Shaping a minibinder against a DUF2612 protein

The starting design is a 70-residue minibinder with three helices, two of which rest against a DUF2612 domain-containing protein from Enterobacteriaceae. All structures and effects on binding described here come from computational prediction, not from laboratory measurement.

Target sequence: MLTIQQLDEFKKDIEKELRIVKWAPTYIQIADMHRRIMAVINDNGTPNIRKIVNDVYGKPITVFVTDGLDMSTESTLLAKLRAQAQERQQGDKK

Starting binder: SEKLLQLVDEALELARQRGASPQEVRDLEQMRRAVQQRIQGQHPSGPYGGMSDDEIMRRVLEIALDIENN

This is the structural model for those sequences.
């Protein structure tokens, strides 16, 4: 389903969302993260992106921690993925 | 190309660790050969030599994710 370019873009999106400083995921790990996240979204749930990423990667991830004005309740990646899922559903009804 | 070869190698390693079927391993090995020949500037041969990189990637991911799921 995803291309190599799309996997690279998704990796960057995760890095922004979780403020990852250093990690080395494989393409299979990135695809697995995407699959698990989209499965929850397609089932009308709210994926725990941080938990899924940590579960799939299986190793500690160095992240940049920003306290104070943390917008922990708003996920830009989640909103993007939900919009993509909704767009796909509408396209399928053609 | 080189990223696709890396993906195939990762899928083969996963297949060994999880005990994928002999057919899945053979398919992955044949796809690896086609990708490697393409990287080396050779004319790819075998059953996957005529497939695009995108189609090979899609099949490799399907195999790898099925192995992870099972």
């Amino acid at each position: 389903m995803l291309t190599i370019q799309q996997l690279d873009e998704f990796k960057k999106d995760i890095e922004k969302e979780l403020r990852i400083v250093k990690w080395a995921p494989t393409y299979i790990q990135i695809a697995d993260m995407h699959r698990r996240i989209m499965a929850v979204i397609n089932d009308n749930g709210t994926p725990n992106i941080r938990k899924i990423v940590n579960d799939v990667y299986g190793k500690p991830i160095t992240v940049f921690v920003t306290d104070g004005l943390d917008m922990s309740t708003e996920s830009t990646l989640l909103a993007k993925l939900r919009a993509q899922a909704q767009e796909r559903q509408q396209g399928d009804k053609k | 190309s080189e990223k696709l070869l890396q993906l195939v190698d990762e899928a083969l390693e996963l297949a060994r660790q999880r005990g994928a079927s002999p057919q899945e391993v053979r398919d992955l090995e044949q796809m690896r050969r086609a990708v490697q020949q393409r990287i080396q500037g050779q004319h790819p041969s075998g059953p996957y030599g005529g497939m695009s990189d995108d189609e090979i990637m899609r099949r490799v991911l399907e195999i790898a994710l099925d192995i992870e799921n099972n």

On binder helix 1, Lys3 lies against target Ile4 and Tyr27 and forms a salt bridge with target Asp8. Binder Leu7 meets target Tyr27 and Ile28, while binder Glu10 touches target Thr26 and Ile28 and hydrogen-bonds to the backbone of Tyr27. On helix 3, Met57 covers target Thr3 and Ile4, Ala64 meets target Ile28, and Leu65 lies across target Ala31, Asp32 and Arg35. Binder Asn69 and the backbone of Leu65 hydrogen-bond to that arginine, and binder Glu68 sits near target Asp32.

Each design below makes substitutions in the parent, meaning the best binder so far.

With Glu68→Gln on helix 3, predicted affinity increases. The glutamate holds a negative charge close to that of target Asp32, whereas glutamine, similar in size but uncharged, hydrogen-bonds to it. Trading repulsion for a hydrogen bond is the likely benefit, although packing also shifts elsewhere, with binder Leu7 moving from target Ile28 to Ile4. This design becomes the parent.

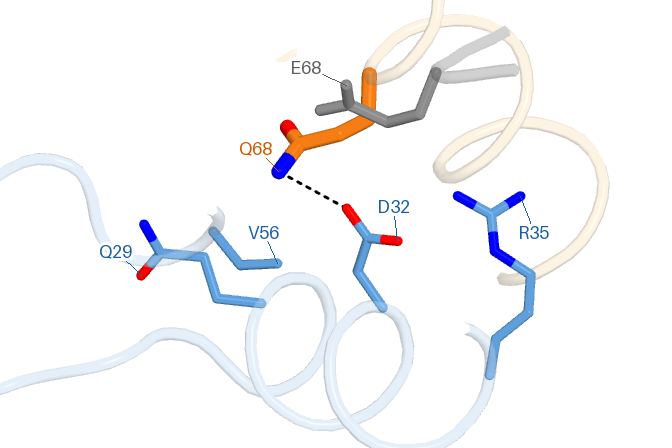
Glu68→Gln beside target Asp32 and Arg35, with the old side chain in gray, the new one in orange and target residues in blue. These views use one predicted model apiece and draw its polar contacts as dashes; the description keeps to bonds found in a majority of the models.

The next design combines Arg58→Ala and Leu65→Phe, both on helix 3, and computed binding goes up. Alanine gives up the arginine's contact with target Met1. Phenylalanine keeps the parent leucine's contacts with target Asp32 and Arg35 and also reaches Ala31. The broad ring may cover this helix face better, but the effects of the two substitutions cannot be separated. Both are carried forward.

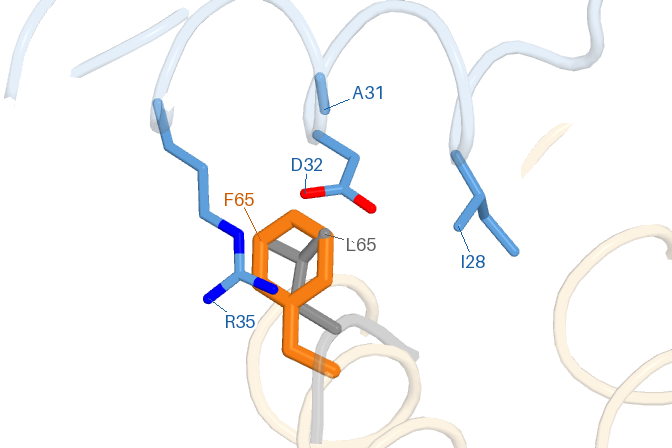
Leu65→Phe with target Ile28, Ala31, Asp32 and Arg35.

Phe65→Asp is predicted to be deleterious. Aspartate forms a salt bridge with target Arg35, but the ring's packing across Ala31, Asp32 and Arg35 disappears. A surface ion pair competes with water and probably cannot repay that loss, especially with the target's acidic Asp32 nearby. Phe65 stays.

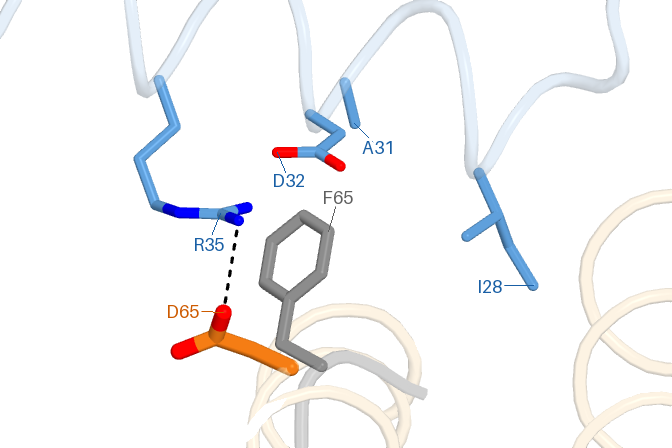
Phe65→Asp near target Ala31, Asp32 and Arg35.

On helix 1, Lys3→Tyr makes the modelled interaction weaker. Lysine touches target Ile4 and Tyr27 and pairs with Asp8, while tyrosine retains only Ile4. Binder Leu7 also loses its contact with Ile4, suggesting that the bulky ring fits this corner poorly. The parent is kept.

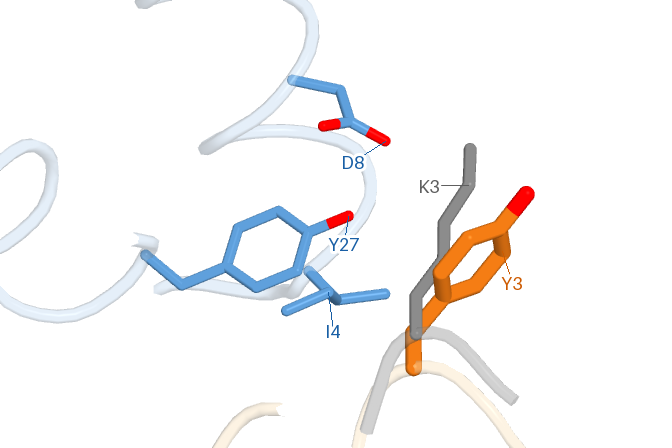
Lys3→Tyr alongside target Ile4, Asp8 and Tyr27.

When helix 1 carries Glu10→Arg, predicted affinity decreases sharply. The parent's glutamate nestles against target Thr26, Tyr27 and Ile28, hydrogen-bonding to the backbone of the latter two. These begin a target helix, where free backbone NH groups welcome a carboxylate. An arginine side chain cannot accept such bonds, a plausible cause of the drop, though the variant cannot be placed reliably on the target. It is discarded.

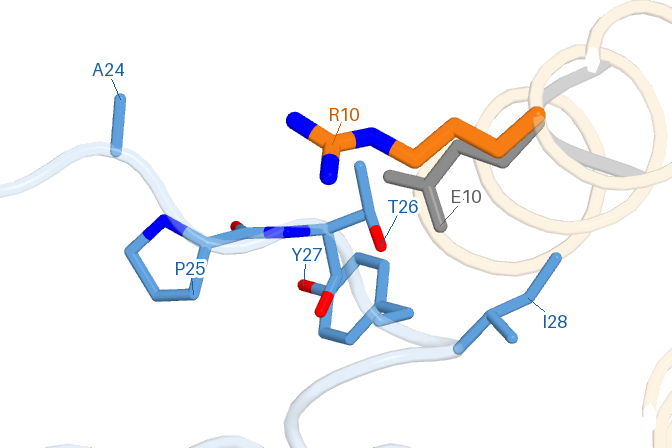
Glu10→Arg laid onto the parent's pose, near target Thr26, Tyr27 and Ile28.

A design with Lys3→Pro is predicted to bind more tightly. Proline rests against target Tyr27 and gives up the salt bridge to Asp8, so the contacts alone do not explain the gain. Proline is often well tolerated in the first turn of a helix, and its compact ring may steady the start of helix 1 while suiting the aromatic neighbor. Pro3 joins the parent.

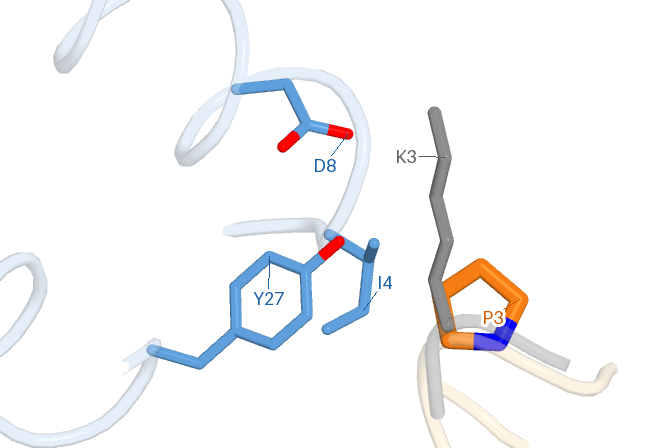
Lys3→Pro with target Ile4, Asp8 and Tyr27.

Ser21→Pro, Met57→Thr and Gln68→Met arrive together, and the modelled interaction gets stronger. Binder position 21 lies in a loop, with no lasting target contact either way. Thr57 keeps target Thr3 and Ile4 but lacks the methionine's reach to target Leu2 and Leu7. Met68 settles against target Asp32, which the glutamine only grazes in this parent. Elsewhere, binder Leu7 regains target Ile28 and binder Ala58 meets target Met1. The helices may seat better overall, but no single substitution can take the credit. All three are retained.

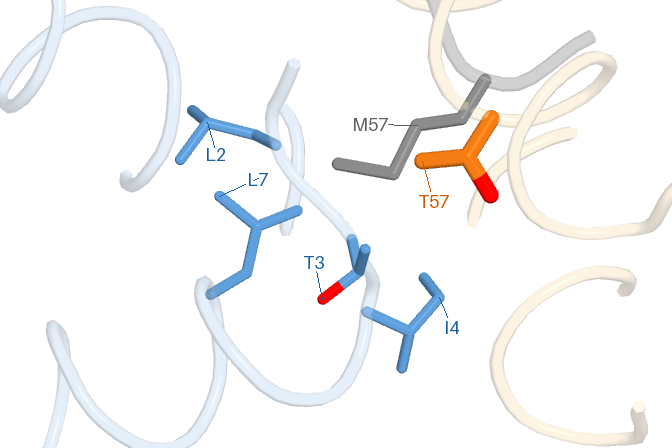
Met57→Thr beside target Leu2, Thr3, Ile4 and Leu7.

With Pro3→Val, Leu4→Phe and Glu10→Lys, all on helix 1, computed binding goes down steeply. In the parent, Pro3 lies against target Ile4 and Tyr27, Leu4 just brushes Ile4, and Glu10 bonds to the target backbone. The variant has no trustworthy pose. Losing the carboxylate is a likely cause, given the result with arginine, although the other two substitutions may contribute. None is kept.

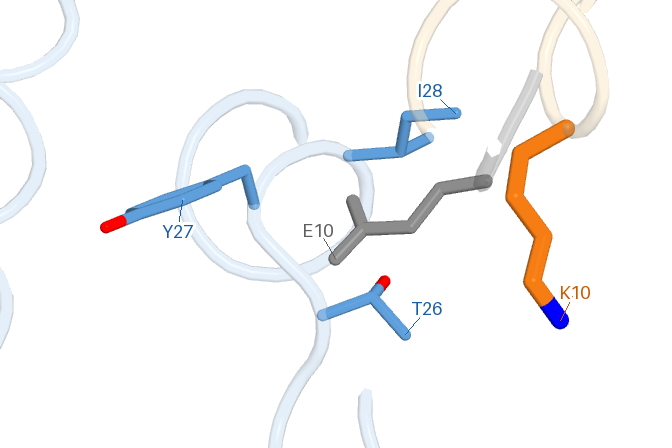
Glu10→Lys with target Thr26, Tyr27 and Ile28.

Asp54→Asn, on helix 3, is predicted to be neutral. Both side chains lean on target Thr3, so this contact appears indifferent to charge. The parent keeps its aspartate.

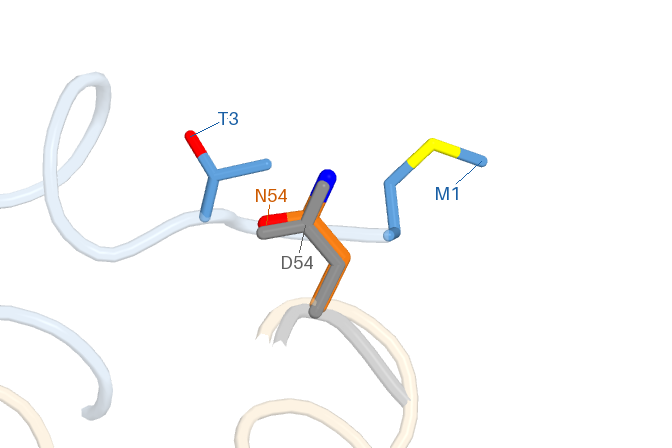
Asp54→Asn near target Met1 and Thr3.

The design carrying Met68→Arg is predicted to bind far more weakly. Arginine might seem a natural partner for target Asp32, which the methionine touches. Instead the binder adopts a different pose, in which Arg68 forms a salt bridge with target Asp8. Perhaps target Arg35 makes the original site unwelcoming to a long, positive side chain. Met68 remains.

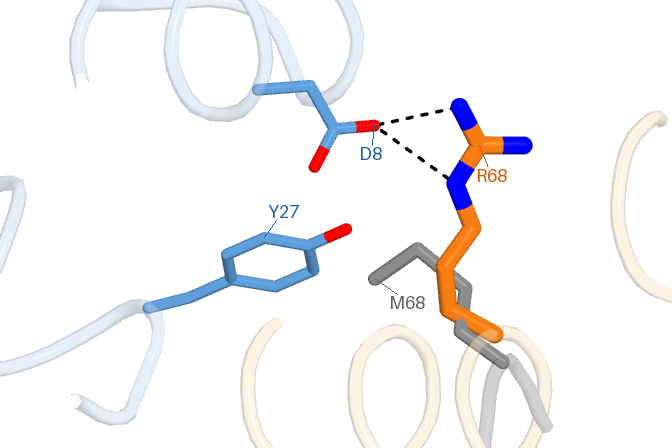
Met68→Arg with target Asp8 and Tyr27, the parent laid onto the new pose.

Asp9→Arg leaves predicted affinity about the same. Neither side chain at this helix 1 position holds a contact with the target, which probably explains why charge reversal is tolerated right beside binder Glu10. Binder Leu61 loses touch with target Ile28 at no evident cost. The substitution is not adopted.

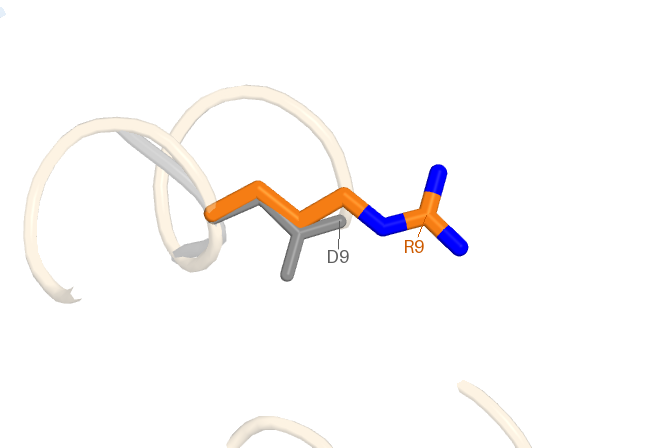
Asp9→Arg, with no target residue close enough to draw.

Computed binding also holds steady with Gln42→Glu. This binder loop position makes no stable target contact as either amide or acid, and the parent is unchanged.

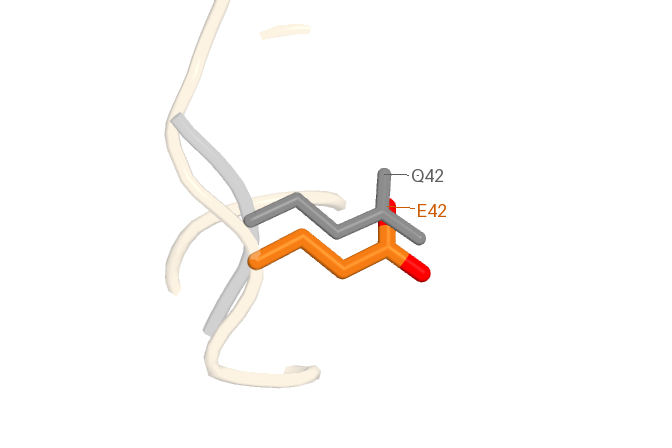
Gln42→Glu, with no target residue in range.

Pairing Gln6→Met with Leu7→Ile on helix 1 is predicted to be deleterious. Binder position 6 lies against target Tyr27 either way. At position 7, isoleucine keeps target Ile4 and Tyr27 but loses Ile28. On helix 3, Thr57 slips off target Thr3 while Leu61 picks up target Met1. Isoleucine branches closer to the backbone than leucine and may fit this hydrophobic patch less well, but its effect is not isolated. Both substitutions are dropped.

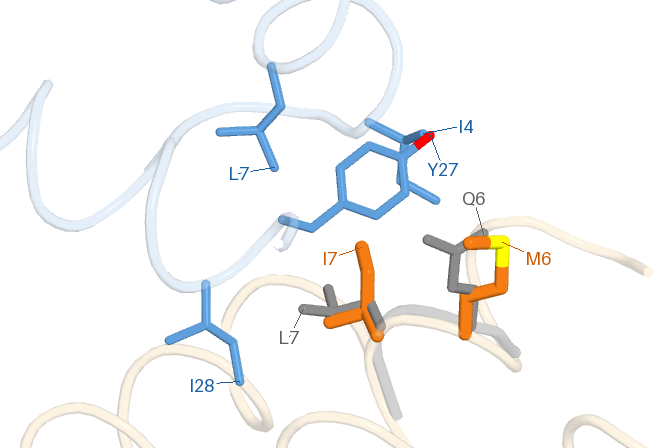
Gln6→Met and Leu7→Ile with the target's Ile4, Leu7, Tyr27 and Ile28.

After Val8→Thr, the modelled interaction is about as strong as before. This helix 1 position does not engage the target with either residue, and the two have similar shapes. Valine is retained.

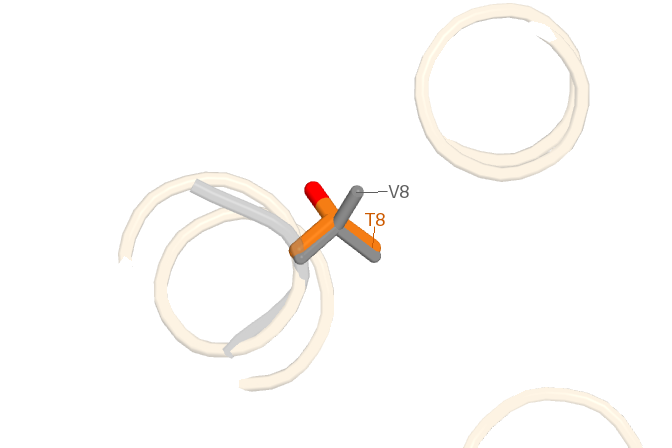
Val8→Thr, with no target residue near enough to show.

Combining Asp9→Arg and Asp54→Asn is predicted to be neutral, as each is alone. Binder position 9 still has no target partner, position 54 still touches target Thr3, and binder Leu61 again loses target Ile28. Making the binder more positive at these sites seems to offer nothing, so the parent stands.

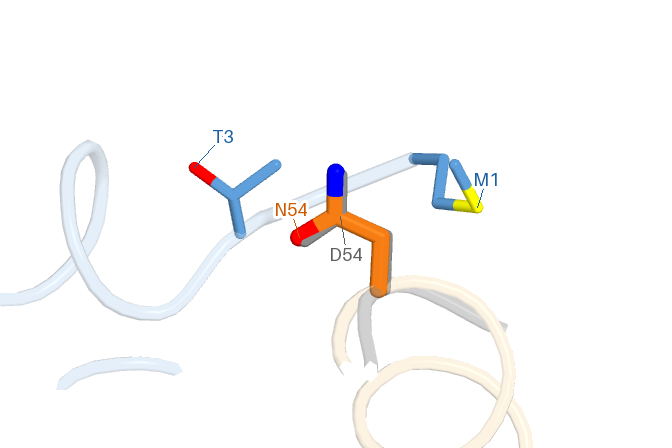
Asp54→Asn beside target Met1 and Thr3.

With Pro3→Lys and Ala58→Glu, predicted affinity decreases. Lysine keeps the proline's contacts with target Ile4 and Tyr27 and restores the salt bridge to Asp8. Glutamate, like alanine, touches target Met1, while binder Leu61 parts from target Ile28. The contacts give no clear explanation. The result agrees with the earlier preference for proline over lysine, though Glu58 may share responsibility. Neither is carried forward.

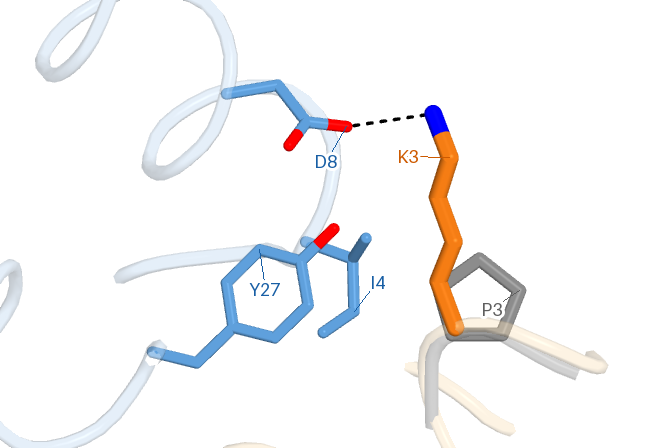
Pro3→Lys near target Ile4, Asp8 and Tyr27.

Ser45→Thr has little effect on computed binding. The added methyl group sits in a binder loop, at a position with no persistent target contact, and serine stays.

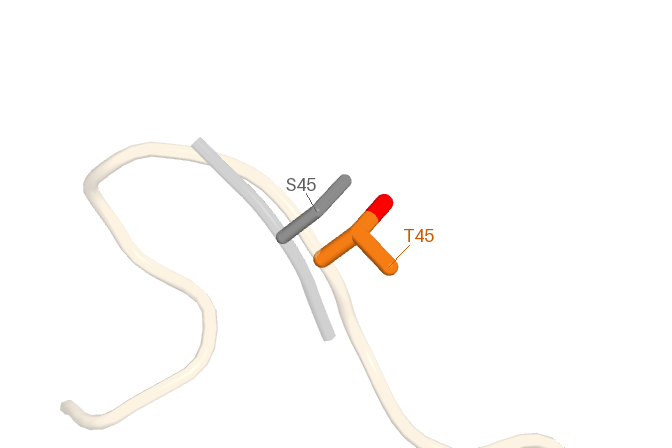
Ser45→Thr, with no target residue close enough to appear.

On helix 2, Gln40→Arg is predicted to be neutral. Even the longer, charged side chain finds no steady partner on the target, and it is not taken up.

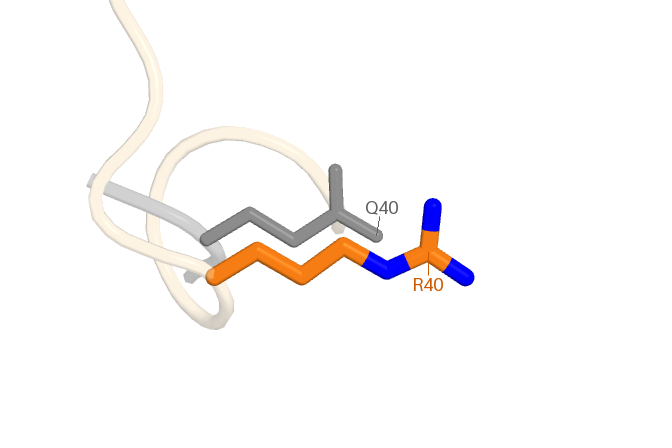
Gln40→Arg, with no target residue within drawing range.

Leu28→Ile, also on binder helix 2, leaves the modelled interaction essentially unchanged. Neither isomer takes part in the interface, and the parent keeps leucine.

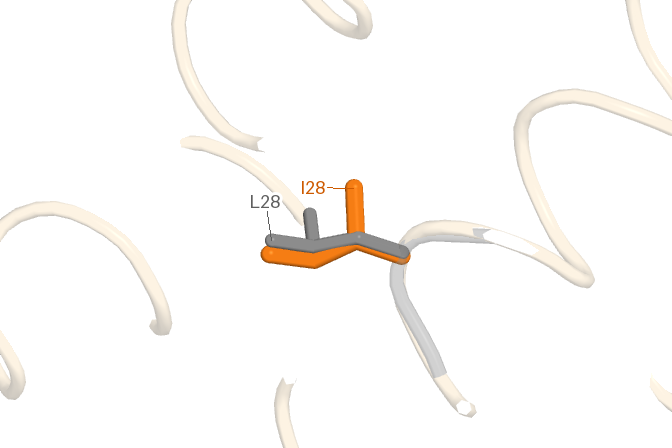
Binder Leu28→Ile, with no target residue nearby to draw.

The best design overall is the parent formed when Ser21→Pro, Met57→Thr and Gln68→Met join Lys3→Pro, Arg58→Ala and Leu65→Phe. It is predicted to bind far more tightly than the starting design, and its interface is modelled with confidence.

Final binder: SEPLLQLVDEALELARQRGAPPQEVRDLEQMRRAVQQRIQGQHPSGPYGGMSDDEITARVLEIAFDIMNN

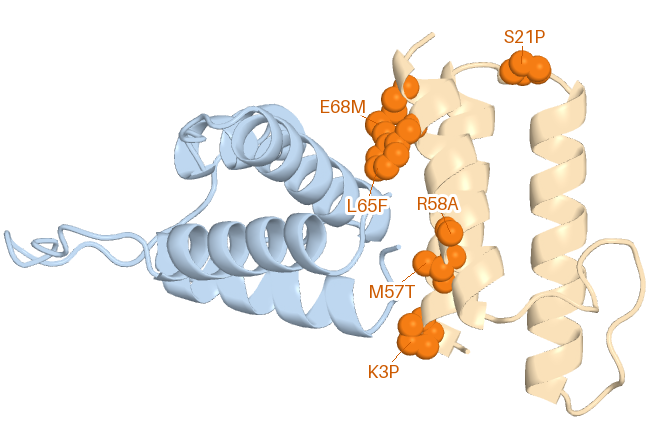
The final complex, with the target in pale blue, the binder in pale orange and side chains that differ from the start as orange spheres.

On binder helix 1, the predictions favor a glutamate at position 10 that accepts hydrogen bonds from the backbone of target Tyr27 and Ile28. Beside it they favor well-fitted nonpolar side chains: compact Pro3 against target Ile4 and Tyr27, and Leu7 spanning Ile4, Tyr27 and Ile28. Binder Gln6 also rests on that tyrosine.

On helix 3, the favored arrangement puts aromatic Phe65 across target Ala31, Asp32 and Arg35, with nonpolar binder Leu61 and Ala64 against target Ile28. Position 68 does best uncharged beside target Asp32, as glutamine or, in the best combination, methionine. The binder's short Asp54, Thr57 and Ala58 meet the target's N-terminal segment.

The predictions argue against a positive residue at binder position 10, either charge at 68, aspartate at 65, tyrosine or lysine at 3 and, less certainly, isoleucine at 7. Substitutions away from the interface, tried alone, change little. Above all, computed binding to this target favors keeping the backbone hydrogen bonds and the close packing around them over offering salt bridges to its Asp8 or Arg35.